The target was a glutathione peroxidase from Pythium: MFIRHARRYMRLSQWGVRSFASRRYVGEMDGVLRFELIFPTRTTLSQKELLGRPVLVVNTASQCLSAPTQLRGLQTLYERFHPQGLQIVAVPSNEFDRKEPLDDDAELLAAYTTASSPAGTPVTFPIARKAQVLGANAHGFFARIATKYGRSVAPVWNFDKFLVDSYGDLTAVFPHDTEPLEPEVIEAIEEALADMPTPSSEDDSDDEYDSDDDEYDSDDEEDEDDEEEAEEQDRPRRR

The starting design was a 68-residue minibinder: MERHYIPIREYEKAQSKLERYFYGNPSPEEKERIARYVRKNYKRNRHPFQRLALDFPGAEGFYRRVLR

The site included a target strand spanning Thr171 to Phe174, flanked by Leu170 and Pro175, the helical residues Tyr149 and Glu184, and a loop carrying Ser152, Val153 and Val156. The binder met it with its N-terminal loop and its first and third helices. All structures and binding outcomes were computed, not measured. Each mutant was compared with the template, the best design up to that point.

## Mutant 1: Glu12Arg

Binder Glu12, in helix 1, packed against and hydrogen-bonded to target Tyr149, near the like-charged Glu28. The predicted effect of Glu12Arg was neutral, and the template was unchanged. Arginine kept the packing and formed a salt bridge with Glu28, but lost the hydrogen bond and approached target Lys148. These effects may have cancelled.

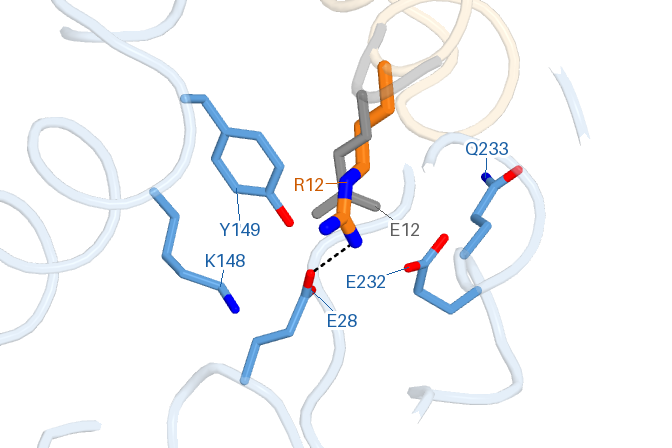
Glu12Arg near target Glu28, Lys148 and Tyr149, with the old side chain gray, the new one orange and target residues blue. Each close-up shows one of several predicted models, with close polar atoms joined by dashes; the discussion ignores those that don't recur across predictions.

## Mutant 2: Arg36Glu

Binder Arg36, in helix 2, had no stable target contact. With Arg36Glu, the binder was predicted to bind as before, and the substitution was set aside. Glutamate made no lasting contact either, which probably explains why reversing the charge mattered little.

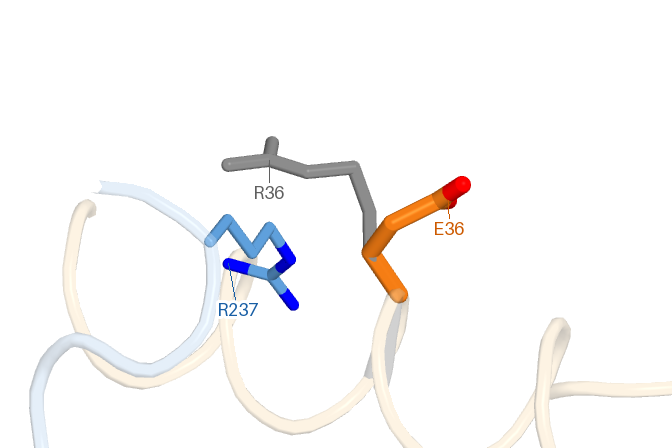
Arg36Glu and target Arg237, with the old binder superimposed on the new pose.

## Mutant 3: Ile6Trp

Binder Ile6, in the N-terminal loop, packed against target Val173 and shared a backbone hydrogen bond with it. For predicted binding, Ile6Trp was detrimental and was discarded. Tryptophan only grazed target residues 171 to 173, the backbone bond disappeared, and binder His47 left target Pro175. The large ring probably could not fit while the backbones remained paired.

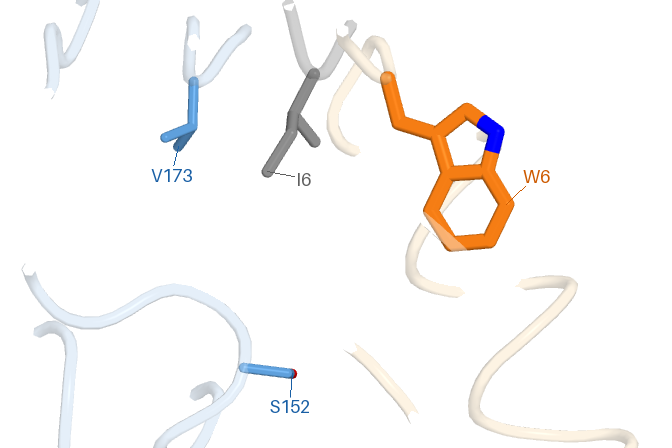
Ile6Trp with target Ser152 and Val173.

## Mutant 4: Glu12Asp

Glu12Asp shortened the binder side chain that packed against and hydrogen-bonded to target Tyr149. The computed verdict was a loss, so Glu12 stayed. Aspartate scarcely reached Tyr149, and binder Tyr11 and His47 lost contacts as the pose moved. Since the long arginine had been tolerated, reach appeared to matter more than charge here.

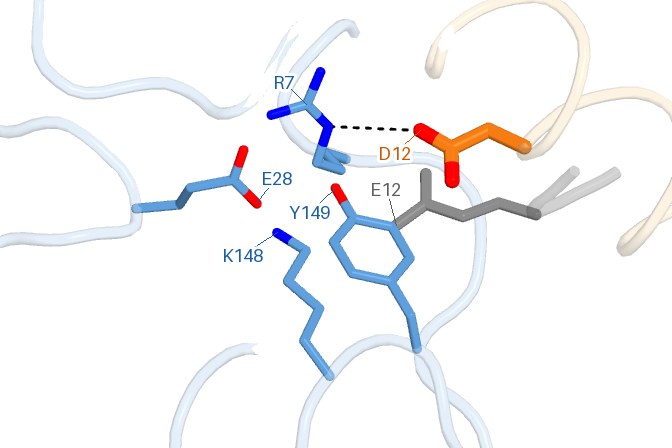
Glu12Asp with target Glu28, Lys148 and Tyr149.

## Mutant 5: Tyr5Trp

Binder Tyr5, in the N-terminal loop, lay against target Ala172, Phe174 and Glu184. The Tyr5Trp mutant was expected to bind about as tightly as the template and did not replace it. Tryptophan covered the same residues, suggesting that either aromatic ring suited this largely nonpolar patch.

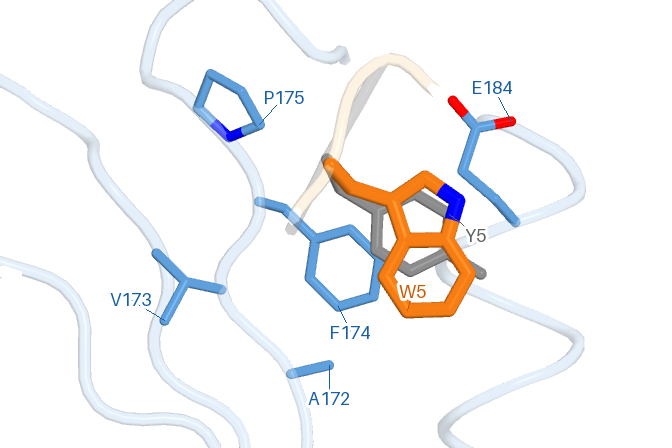
Tyr5Trp with target Ala172, Phe174 and Glu184.

## Mutant 6: His47Met

Binder His47, in helix 3, rested on target Pro175. In the model, His47Met was beneficial, and this mutant became the template. Methionine also packed on Pro175, although binder Tyr11 lost its hydrogen bond to target Ser152. A flexible, nonpolar side chain probably matched the proline ring better than the polar imidazole did.

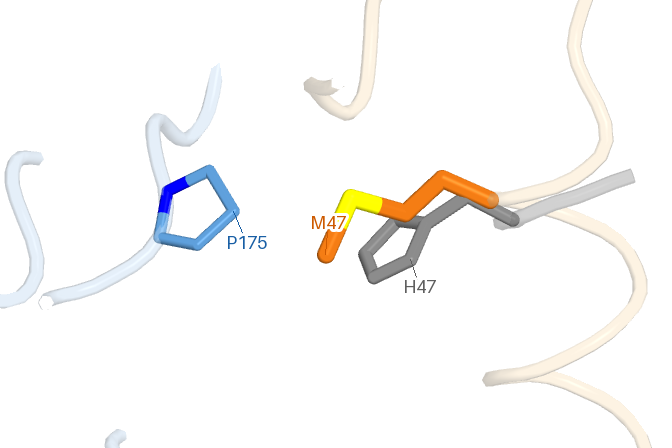
His47Met beside target Pro175.

## Mutant 7: Met47Leu

Met47Leu placed a branched side chain where binder Met47 met target Pro175. The prediction was neutral, and Met47 was retained. Leucine preserved the contact, consistent with a preference for nonpolar character rather than for methionine specifically.

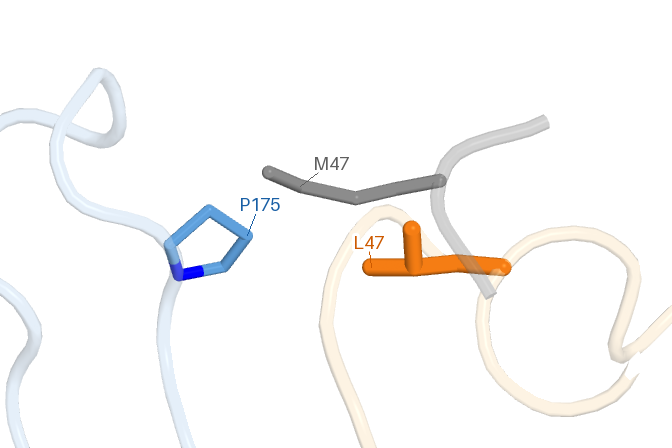
Met47Leu beside target Pro175.

## Mutant 8: Arg33Ile

Binder Arg33, in helix 2, made no persistent contact with the target. After Arg33Ile, modelled binding was essentially unchanged, and the template stood. Isoleucine likewise stayed off the interface. Binder Leu54 gained packing against target Arg151, without evident benefit.

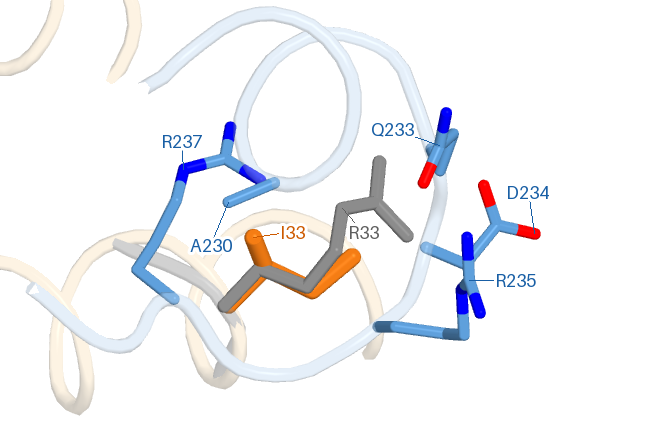
Arg33Ile near target Gln233, Asp234 and Arg237, with the old binder superimposed on the new pose.

## Mutant 9: Gln15Lys

Binder Gln15, in helix 1, only brushed target Tyr149. Gln15Lys improved predicted binding and was carried forward. Lysine made just a glancing contact with target Lys148, which did not explain the gain. The shifted pose may have contributed: binder His4 now packed on target Pro175 and Leu54 on Arg151, although Glu12 lost its hydrogen bond to Tyr149.

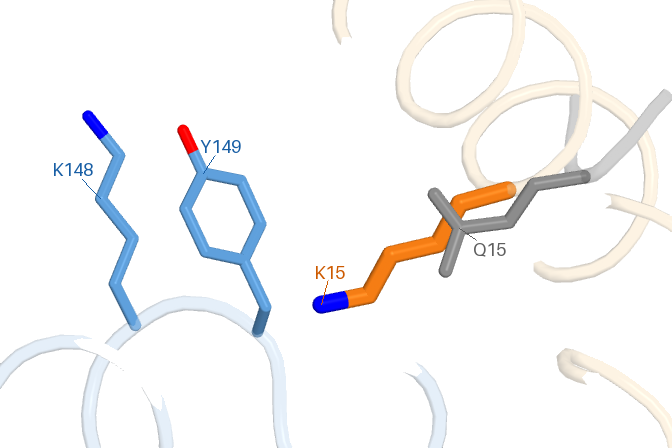
Gln15Lys with target Lys148 and Tyr149.

## Mutant 10: Lys40Arg

Binder Lys40, in helix 2, had no steady partner on the target. Lys40Arg registered a computed loss and was dropped. Arginine formed a salt bridge with Asp226 in the target's acidic tail, but binder His4, Arg51 and Leu54 lost their packing on target Pro175, Val156 and Arg151, respectively. The peripheral charge pair apparently did not compensate for these losses.

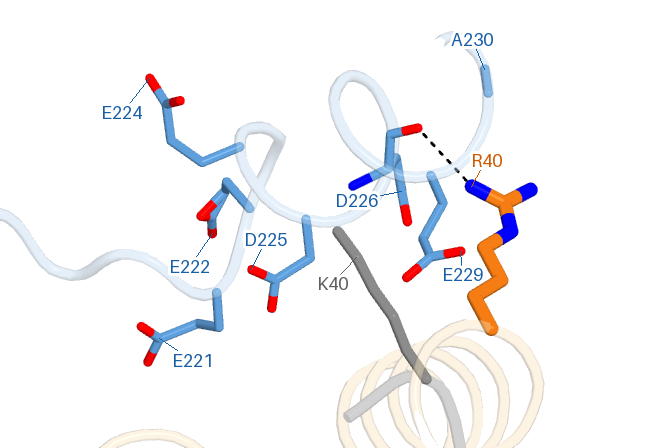
Lys40Arg near target Glu224, Asp225 and Asp226.

## Mutant 11: Tyr5Lys

Tyr5Lys replaced the binder ring that covered target Ala172, Phe174 and Glu184. The mutant was predicted to bind far more loosely and was rejected. Lysine still touched Phe174 and Glu184, adding a backbone hydrogen bond to the latter, but left Ala172. Neighboring binder His4 lost its contacts with target Pro175 and Asp177. Given the tolerance for tryptophan, this patch probably required a broad aromatic surface.

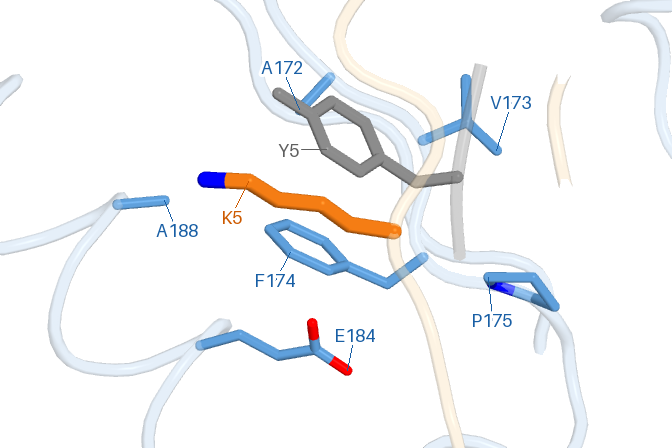
Tyr5Lys with target Ala172, Phe174 and Glu184.

## Mutant 12: Ile8Val

Binder Ile8, in helix 1, packed against target Tyr149, Leu170 and Thr171 and shared a backbone hydrogen bond with Thr171. For modelled binding, Ile8Val was unfavorable, so Ile8 remained. Valine kept these contacts and also touched Ala172, but binder His4 and Leu54 lost contacts. The smaller side chain may have filled the space less well and resettled the binder.

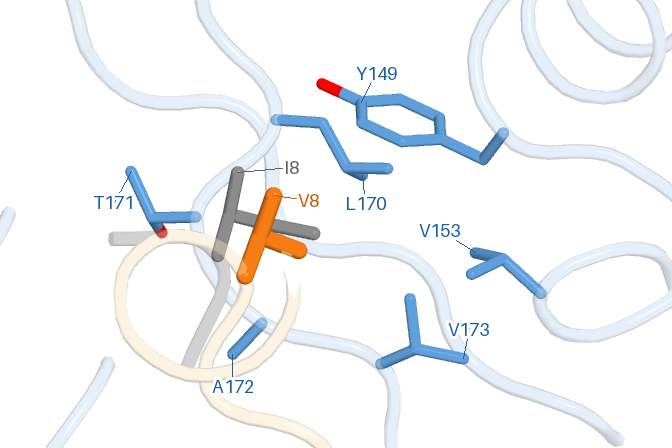
Ile8Val with target Tyr149, Leu170, Thr171 and Ala172.

## Mutant 13: Asn41Tyr

Binder Asn41, in helix 2, lacked a stable target contact. The computed result for Asn41Tyr was a large loss, and it was not kept. Tyrosine found no steady partner either, so local contacts did not explain the result. Elsewhere, binder His4 lost its contacts with target Pro175 and Asp177, and Tyr11 exchanged its hydrogen bond to the Tyr149 backbone for one to Ser152.

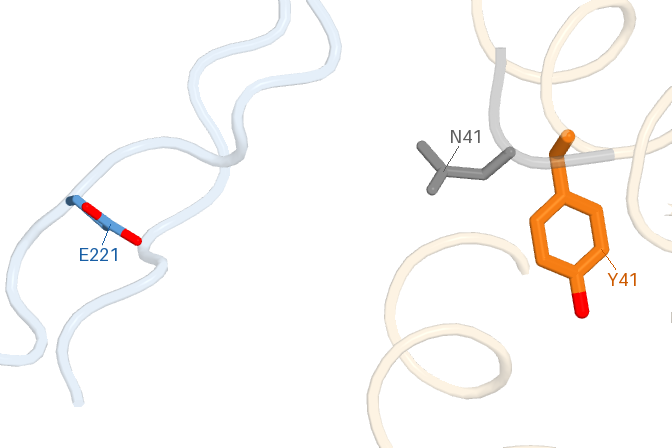
Asn41Tyr near target Glu221.

## Mutant 14: Leu54Glu

Binder Leu54, in helix 3, packed against target Arg151 and made a backbone hydrogen bond to it. With Leu54Glu, expected binding was about the same, and leucine was retained. Glutamate formed no salt bridge with Arg151 and only skimmed target Ser152. The leucine contact therefore seemed dispensable.

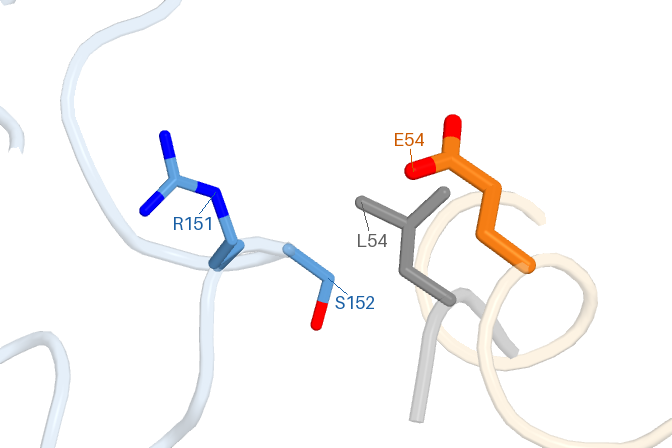
Leu54Glu with target Arg151 and Ser152.

## Mutant 15: Tyr11His

Binder Tyr11, in helix 1, packed against target Tyr149, Ser152 and Val153 and hydrogen-bonded to the Tyr149 backbone. Tyr11His was beneficial for predicted binding and entered the template. Histidine hydrogen-bonded to Ser152 and kept the Val153 packing, while binder Leu52 gained contact with Ser152. The smaller polar ring may have let this target loop sit more snugly against the binder.

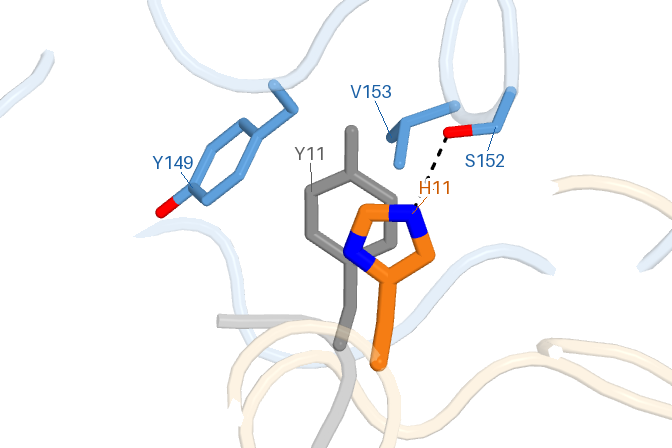
Tyr11His with target Tyr149, Ser152 and Val153.

## Mutant 16: Ser16Gly

Binder Ser16, in helix 1, made no lasting target contact. Ser16Gly was computed to be neutral and was not taken up. Glycine also stayed clear of the target, and binder Asp55 lost its salt bridge with target Arg151 at no apparent cost.

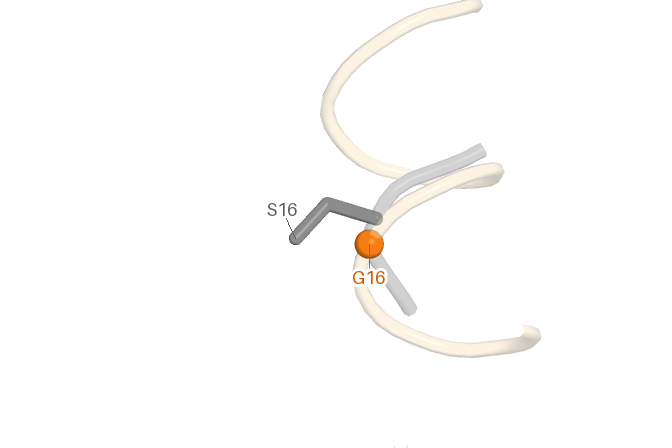
Ser16Gly, with no target residue close enough to be drawn.

## Final design

The best design carried Tyr11His + Gln15Lys + His47Met: MERHYIPIREHEKAKSKLERYFYGNPSPEEKERIARYVRKNYKRNRMPFQRLALDFPGAEGFYRRVLR

Its predicted binding was far better than that of the starting design, and its interface was modelled with confidence.

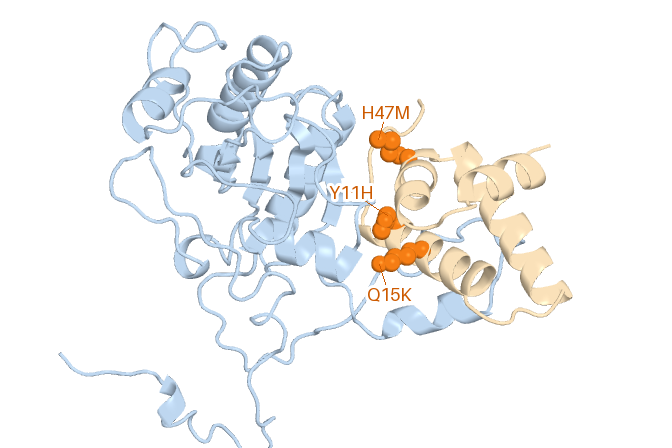
The final complex, with the target pale blue, the binder pale orange and the side chains that differ from the start as orange spheres.

## What the predictions favored

The predictions favored a firm hold on the target strand. This involved an aromatic residue at binder position 5 over Ala172 and Phe174, with isoleucines at 6 and 8 whose backbones bonded to Val173 and Thr171. Position 47 favored methionine or leucine against target Pro175, and position 12 a side chain long enough to reach target Tyr149.

At the target loop, histidine was preferred to tyrosine at binder position 11. Binder Arg51 and Asp55, neither of which was varied, hydrogen-bonded to target Ser152 and formed salt bridges with Asp160 and Arg151, respectively, in the final model. Lysine was favored over glutamine at position 15, possibly through an indirect effect.

The predictions argued against lysine at binder position 5, tryptophan at 6, shortened side chains at 8 or 12, arginine at 40 and tyrosine at 41. New salt bridges to target Glu28 or Asp226 brought no net gain. Every substitution shifted the modelled pose, so even positions without target contacts could not be assumed safe to change.